Variants of a minibinder against ribosomal RNA small subunit methyltransferase D

The target was ribosomal RNA small subunit methyltransferase D.

Target sequence: MVKRKQHSPRTSGTNGRSGSIRIISGRWRGRKLPVHDAEGLRPTTDRVKETVFNWLAPDIPRARCLDLFSGSGGLGFEAASRGAEHVVMLELNKQAHAQLKQNAESLKADNIEIHHTDALTFLNQAATPFDVVFIDPPFRKDLLEETLTKLENNGWLAANAMIYIEAEKELNSLPVPAHWHLSKDKTAGQVTFKLYEREE

Starting binder sequence: MLTFDEKHRLQDELLSEILAVLEARRGGRRFPDRGNAKRQLRRLLFSVSFGEAFSDPETTRAALEIVARYRERLRR

Modelled complex:
Amino acid sequence: MVKRKQHSPRTSGTNGRSGSIRIISGRWRGRKLPVHDAEGLRPTTDRVKETVFNWLAPDIPRARCLDLFSGSGGLGFEAASRGAEHVVMLELNKQAHAQLKQNAESLKADNIEIHHTDALTFLNQAATPFDVVFIDPPFRKDLLEETLTKLENNGWLAANAMIYIEAEKELNSLPVPAHWHLSKDKTAGQVTFKLYEREE
Amino acid sequence: MLTFDEKHRLQDELLSEILAVLEARRGGRRFPDRGNAKRQLRRLLFSVSFGEAFSDPETTRAALEIVARYRERLRR
């Protein structure tokens, strides 16, 4: 993981402790899932998840969802809990990927598919359209631009797909196609959260 | 008490029934993408502050009864 998320202060003293994420709503409401602790990084906060999933509340039920940079799985697991028909989650880090698989198994999830792969390699494969896509990439502008290009051009987006993007606060203008219309926009701390609706 | 999945199925049933009424009012013309049509209908219901009430199973059943009576009237 090359991206830093919102930080919580850490108490000194114990090494190697894993954190957790909490599922806020849906069929797994209240479940806590262990996450791999990558050098003091913390999962997306409950407040951020509440905001994002309030925005997407009418869009998640029965949706095909793609979580391109899953990390702790906070977004992908929440979508699956809230009634997504199918959630595909990608994670390049071996230990984070293993933790995602263990968590899906613990939930006895039947609507989650987890891949140990990077997003660009995945997006070069034969495409199946998604209704909702979560993009929380590492802090690399070139990676974000390539991801958006492949998503649009390689057939990964359904008509009127919703695209959620987390980016650095300083990156106020994202290189999205002209027919993606900004629906929601919020900044919290060092991160901006944007929701686009793809018009076709 | 209904589980999440039972509530989810009941909501989807209501959306399907409302969509059927809308198609009837369009002279029987089907929406080409019913999945998307349901999503847009769900968005509309959320925009008028029905989102929380729409999740309540009692309200959903009442709405289904209203739609059923309306559909019966259309068939006469």
């Amino acid at each position: 993981m090359v991206k830093r998320k919102q930080h919580s202060p850490r108490t000194s003293g114990t090494n190697g402790r894993s954190g957790s994420i909490r599922i806020i709503s849906g069929r797994w409401r209240g479940r806590k899932l262990p996450v791999h602790d990558a050098e003091g990084l913390r999962p997306t906060t409950d407040r951020v998840k509440e905001t994002v999933f309030n925005w997407l509340a009418p869009d998640i039920p029965r949706a095909r969802c793609l979580d391109l940079f899953s990390g702790s799985g906070g977004l992908g697991f929440e979508a699956a809990s809230r009634g997504a028909e199918h959630v595909v989650m990608l994670e390049l880090n071996k230990q984070a990927h293993a933790q995602l698989k263990q968590n899906a198994e613990s939930l006895k999830a039947d609507n989650i598919e987890i891949h140990h792969t990077d997003a660009l390699t995945f997006l070069n494969q034969a495409a199946t359209p998604f209704d909702v896509v979560f993009i929380d990439p590492p802090f690399r502008k070139d990676l974000l631009e390539e991801t958006l290009t492949k998503l649009e051009n390689n057939g990964w987006l359904a008509a009127n797909a919703m695209i959620y993007i987390e980016a650095e606060k300083e990156l106020n203008s994202l290189p999205v196609p002209a027919h993606w219309h900004l629906s929601k926009d919020k900044t919290a701390g060092q991160v901006t959260f944007k929701l686009y609706e793809r018009e076709e | 008490m209904l589980t999440f999945d039972e509530k989810h199925r009941l909501q989807d049933e209501l959306l399907s029934e409302i969509l059927a009424v809308l198609e009837a009012r369009r002279g029987g013309r089907r929406f080409p993408d019913r999945g998307n049509a349901k999503r847009q209908l769900r968005r509309l219901l959320f925009s008028v502050s029905f989102g929380e009430a729409f999740s309540d199973p009692e309200t959903t059943r009442a709405a289904l009864e209203i739609v059923a009576r309306y559909r019966e009237r259309l068939r006469r």

All structures were modeled, and the effects on binding are estimates drawn from those models that have not been tested by experiment.

Mutant 1 carried Q40→Y in helix 2 of the binder, where the glutamine had only grazed target N160 and E197. When this change was introduced into the starting design, predicted binding was greatly weakened. The mutant could not be placed on the target with confidence, so the cause was uncertain, although an aromatic ring may have been too bulky for this site.

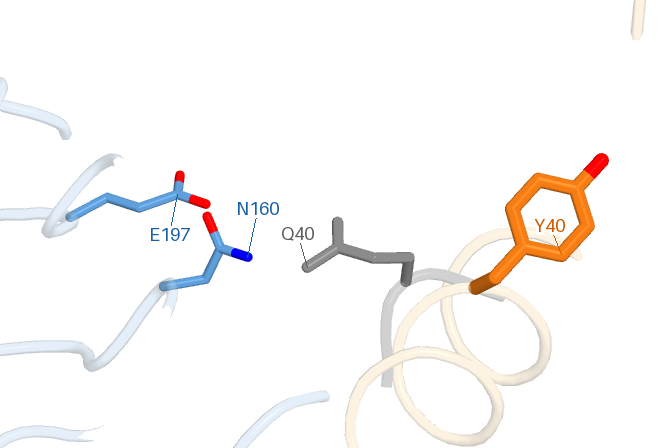
Q40→Y overlaid on the starting pose near target N160 and E197, with the old side chain in gray, the new one in orange and target residues in blue. In every panel, a dashed line is a polar contact in that particular model; only those that persist from model to model count as bonds in the text.

Mutant 2 combined N36→T/R39→K in helix 2. Binder N36 had lightly touched target N160, while binder R39 had lain against target D59 and N160, forming a salt bridge to the former and a hydrogen bond to the backbone of the latter. In comparison to the starting design, the mutant showed a large loss of predicted affinity. No reliable complex was obtained. Lysine keeps the charge but lacks the reach and hydrogen-bonding range of arginine, which may have mattered, though the two changes could not be separated.

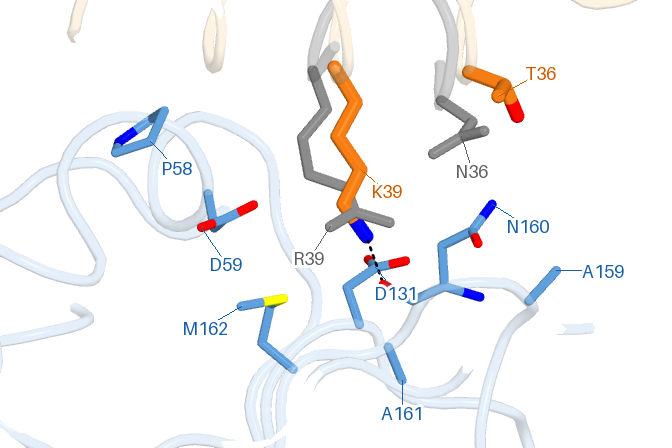
N36→T/R39→K with target residues including D59, D131 and N160.

Mutant 3 carried R39→A alone, shortening the side chain that had engaged target D59 and N160. With this change, the binder was predicted to bind far less tightly than the starting design, which remained the current lead. The model gave no dependable binding mode. Alanine can supply neither the salt bridge nor the side-chain hydrogen bond, suggesting that the arginine was an anchor for helix 2.

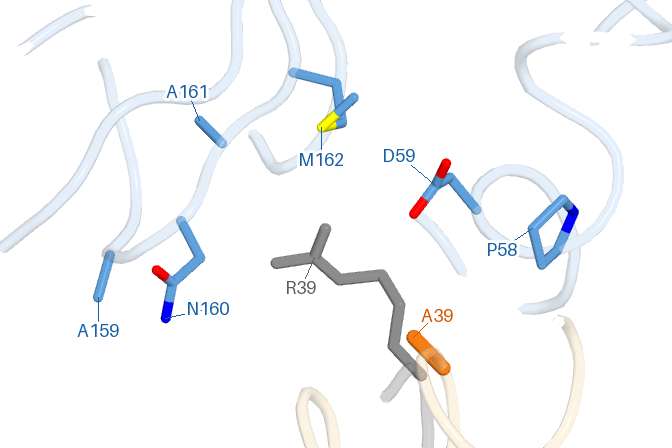
R39→A overlaid on the starting pose, beside target P58, D59 and N160.

Mutant 4 carried H8→L in helix 1, where the histidine had rested against target P61, R62 and G83. Following this change, the binder was predicted to bind more strongly, and the mutant became the current lead. Leucine contacted the same residues. A proline ring, a glycine and the aliphatic stem of an arginine can present a largely nonpolar surface, which probably suited leucine better than the polar imidazole.

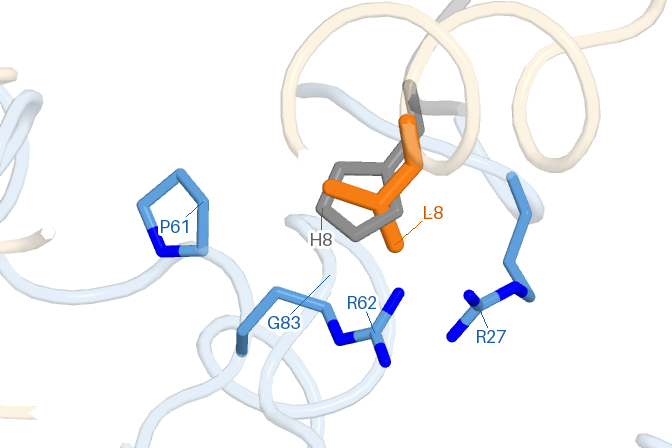
H8→L with target R27, P61, R62 and G83.

Mutant 5 carried F4→Q in helix 1, replacing a ring that had nestled against target G26, R27, R82 and G83. Its estimated affinity marked a steep decline from the current lead. No bound arrangement could be assigned with confidence. A flat aromatic ring can lie closely over glycine backbone and arginine side chains, and a flexible, polar glutamine presumably could not reproduce that fit.

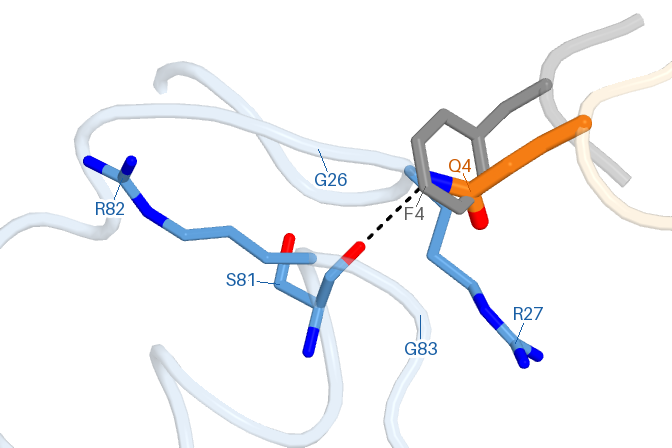
F4→Q with target G26, R27, R82 and G83.

Mutant 6 combined F4→L/D5→E, altering the same phenylalanine and the adjacent aspartate, which had formed a salt bridge with target R27. In terms of predicted binding, this mutant was impaired relative to the current lead. Binder L4 reached only target R82, and binder E5 made no persistent contact. Elsewhere, binder L8 lost contact with target R62, and binder Q40 settled against target N160. Binder R39 gave up its salt bridge to target D59 and its packing against N160, pairing instead with target D131. Reduced coverage at position 4 and the lost salt bridge at position 5 could each have contributed.

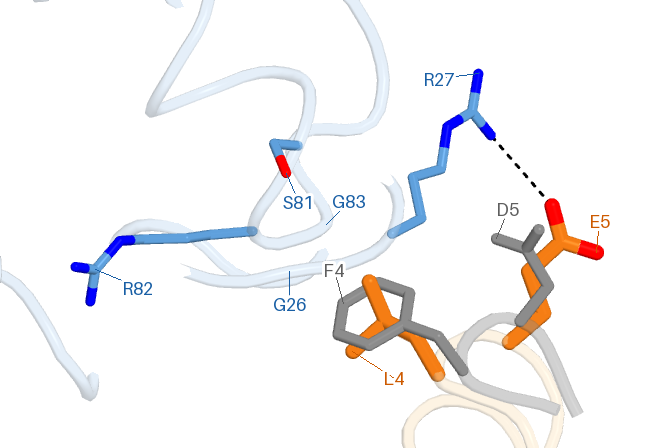
F4→L/D5→E with target G26, R27, R82 and G83.

Mutant 7 carried L8→W at the position facing target P61, R62 and G83. When this change was introduced into the current lead, modeled binding was severely weakened. The complex could not be predicted reliably. Since leucine had outperformed histidine here, the site seemed to favor a nonpolar side chain of moderate size, with too little room for an indole.

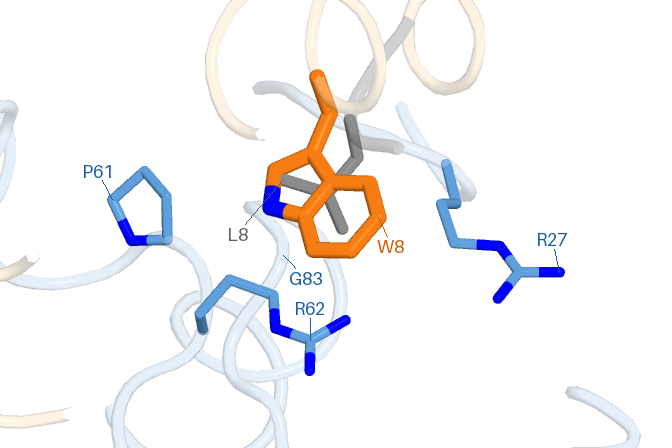
L8→W with target R27, P61, R62 and G83.

Mutant 8 combined L14→M/N36→D. In the current lead, L14 of helix 1 had no lasting contact with the target, and N36 was hydrogen-bonded to target N160. In comparison to that design, the mutant showed a gain in predicted affinity, and both changes were carried forward. Binder M14 also stayed clear of the target, D36 kept the bond to target N160, and binder R39 lost a hydrogen bond to the backbone of target A159. These contacts did not explain the gain, which could not be assigned to either change.

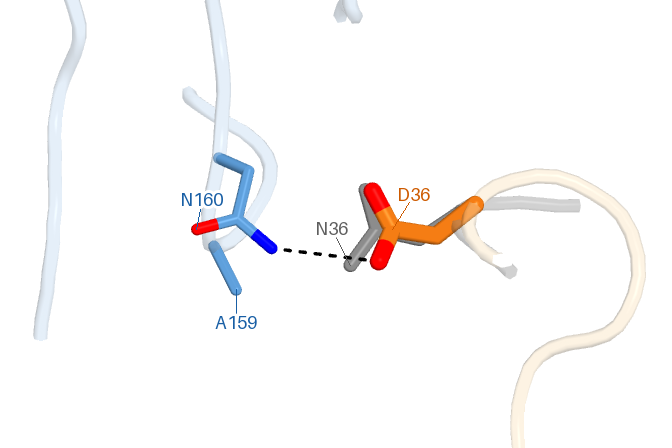
N36→D with target A159 and N160.

Mutant 9 combined L8→T/R39→Y. The leucine had been in contact with target P61 and G83, and the arginine with target D59 and N160. With these changes, the binder was predicted to bind much less tightly than the current lead. No trustworthy placement emerged. Tyrosine cannot form a salt bridge, and the R39→A result suggested that losing the arginine could suffice, although the smaller, more polar threonine may have added to the loss.

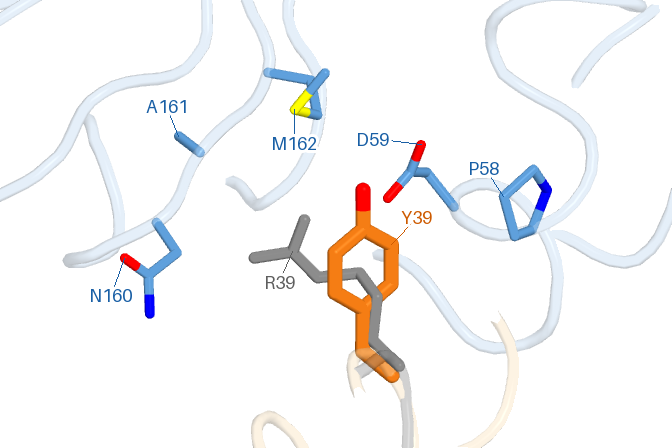
R39→Y overlaid on the pose of the current lead, beside target P58, D59 and N160.

Mutant 10 carried Q11→I in helix 1, where the glutamine had made no consistent contact with the target. Following this change, the binder was expected to bind about as strongly as before, and the current lead was retained. Isoleucine likewise did not engage the target. Binder R42 lost hydrogen bonds to the backbone of target P58 and P61, which suggested that those bonds contributed little by themselves.

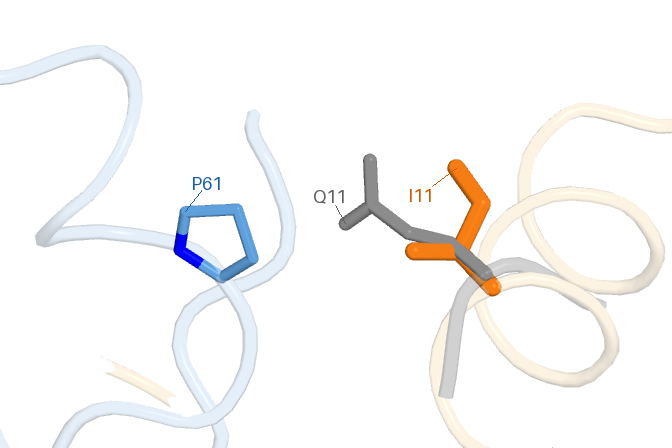
Q11→I with target P61.

Mutant 11 combined L8→V/R43→N. The leucine had lain against target P61 and G83, while R43, in binder helix 2, had rested on target P58 and formed salt bridges with target D59 and E197. Computed affinity fell far below that of the current lead. The binding mode was left unresolved. Valine is shorter than leucine and less favorable in a helix, and asparagine lacks the charge and length of arginine, so either change or both may have been responsible.

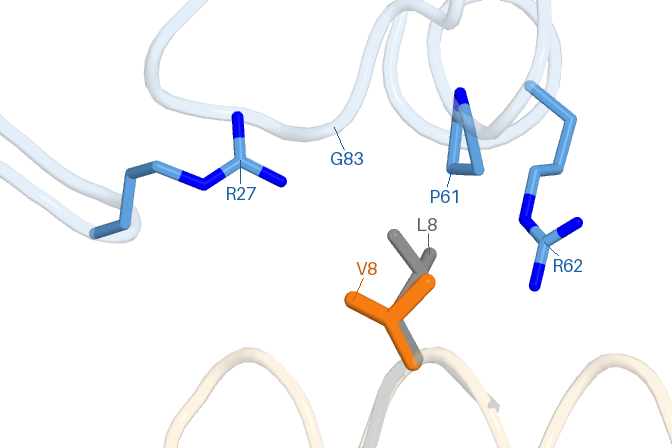
L8→V overlaid on the pose of the current lead, beside target R27, P61, R62 and G83.

Mutant 12 combined F4→Y/D12→P in helix 1. The phenylalanine had covered target G26, R27, R82 and G83, whereas the aspartate only brushed target R62 in the current lead. As to predicted binding, the mutant was heavily impaired. It yielded no credible complex. Proline may have distorted the helix, and the tyrosine hydroxyl may have been hard to accommodate, but neither change was examined alone.

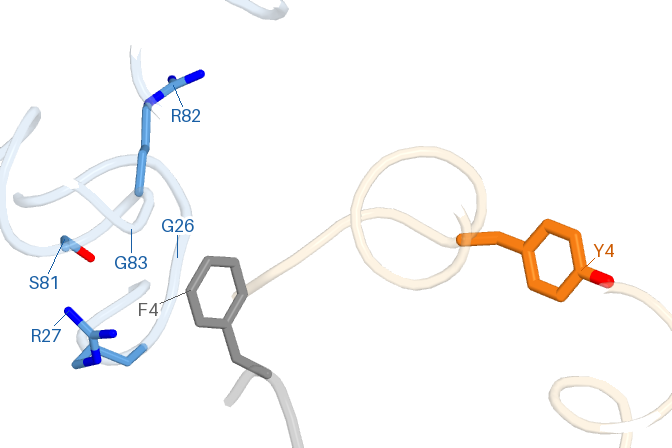
F4→Y overlaid on the pose of the current lead, beside target G26, R27, R82 and G83.

Mutant 13 carried V48→G at a binder loop position with no sustained target contact. When this change was introduced into the current lead, predicted binding improved, and the mutant took its place. The glycine made no sustained contact either, so the interface offered no direct explanation. Greater backbone freedom just beyond helix 2 was one possibility.

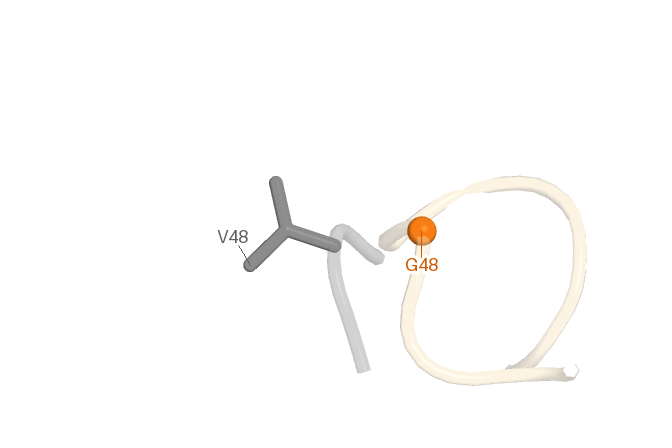
V48→G, with no target residue near enough to be drawn.

Mutant 14 carried R42→Q in helix 2, where the arginine had stretched across target P58 and P61 and donated a hydrogen bond to the P61 backbone. In comparison to the current lead, the mutant showed a loss of modeled affinity. Glutamine formed hydrogen bonds with target R62 and the backbone of target P58 but no longer lay against the prolines. Binder D12 gained contact with target R62, while binder R39 switched its salt bridge from target D59 to D131 and released target N160. The new contacts apparently did not compensate for the lost packing and the displaced R39.

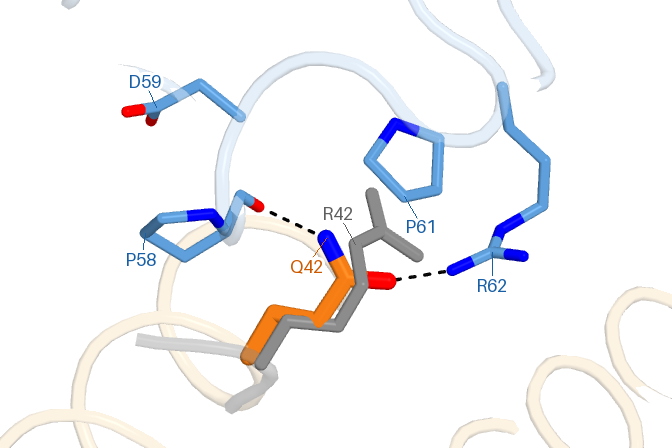
R42→Q with target P58, D59, P61 and R62.

Mutant 15 carried R43→S, replacing the arginine that had touched target P58 and paired with target D59 and E197. With this change, the binder was predicted to bind far less tightly than the current lead. Its position on the target could not be established. A short, neutral serine could hardly span the acidic residues, so the missing salt bridges were a likely cause, consistent with the mutant containing R43→N.

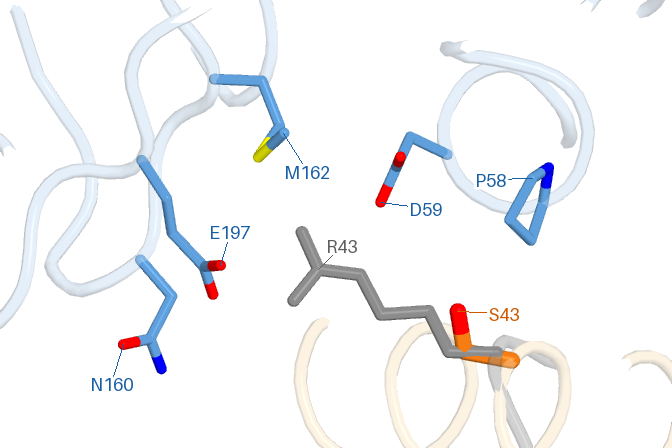
R43→S overlaid on the pose of the current lead, beside target P58, D59 and E197.

The best design overall was mutant 13, which carried H8→L/L14→M/N36→D/V48→G. Its predicted binding was far better than that of the starting design, and its interface was modeled with confidence.

Final binder sequence: MLTFDEKLRLQDEMLSEILAVLEARRGGRRFPDRGDAKRQLRRLLFSGSFGEAFSDPETTRAALEIVARYRERLRR

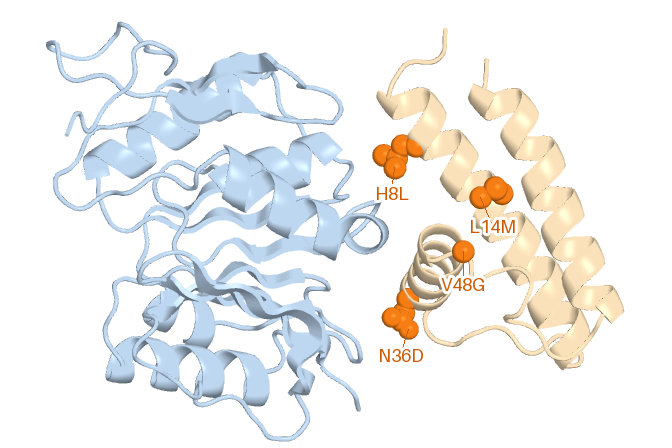
The whole final complex, with the target in pale blue, the binder in pale orange and the side chains that differ from the start as orange spheres.

Taken together, the predictions favored a binder with closely fitted nonpolar side chains on helix 1 and arginines on helix 2. On helix 1, they favored phenylalanine at position 4 against target G26, R27, R82 and G83, and a medium-sized aliphatic residue, leucine, at position 8 against target P61, R62 and G83. On helix 2, they favored arginine at position 39 for target D59 and N160, at position 42 for target P58 and P61, and at position 43 for target D59 and E197. The final interface also paired binder D5 with target R27, binder D36 with target N160, and binder F46 with target A57 and P58, although their individual contributions were not isolated. Away from the contacts, glycine was preferred to valine at position 48. The predictions argued against replacing any of the three interface arginines, against glutamine at position 4, and against tryptophan at position 8 or tyrosine at position 40. Proline within helix 1, leucine or tyrosine at position 4, glutamate at position 5 and β-branched residues at position 8 were also disfavored, but only on the evidence of paired changes.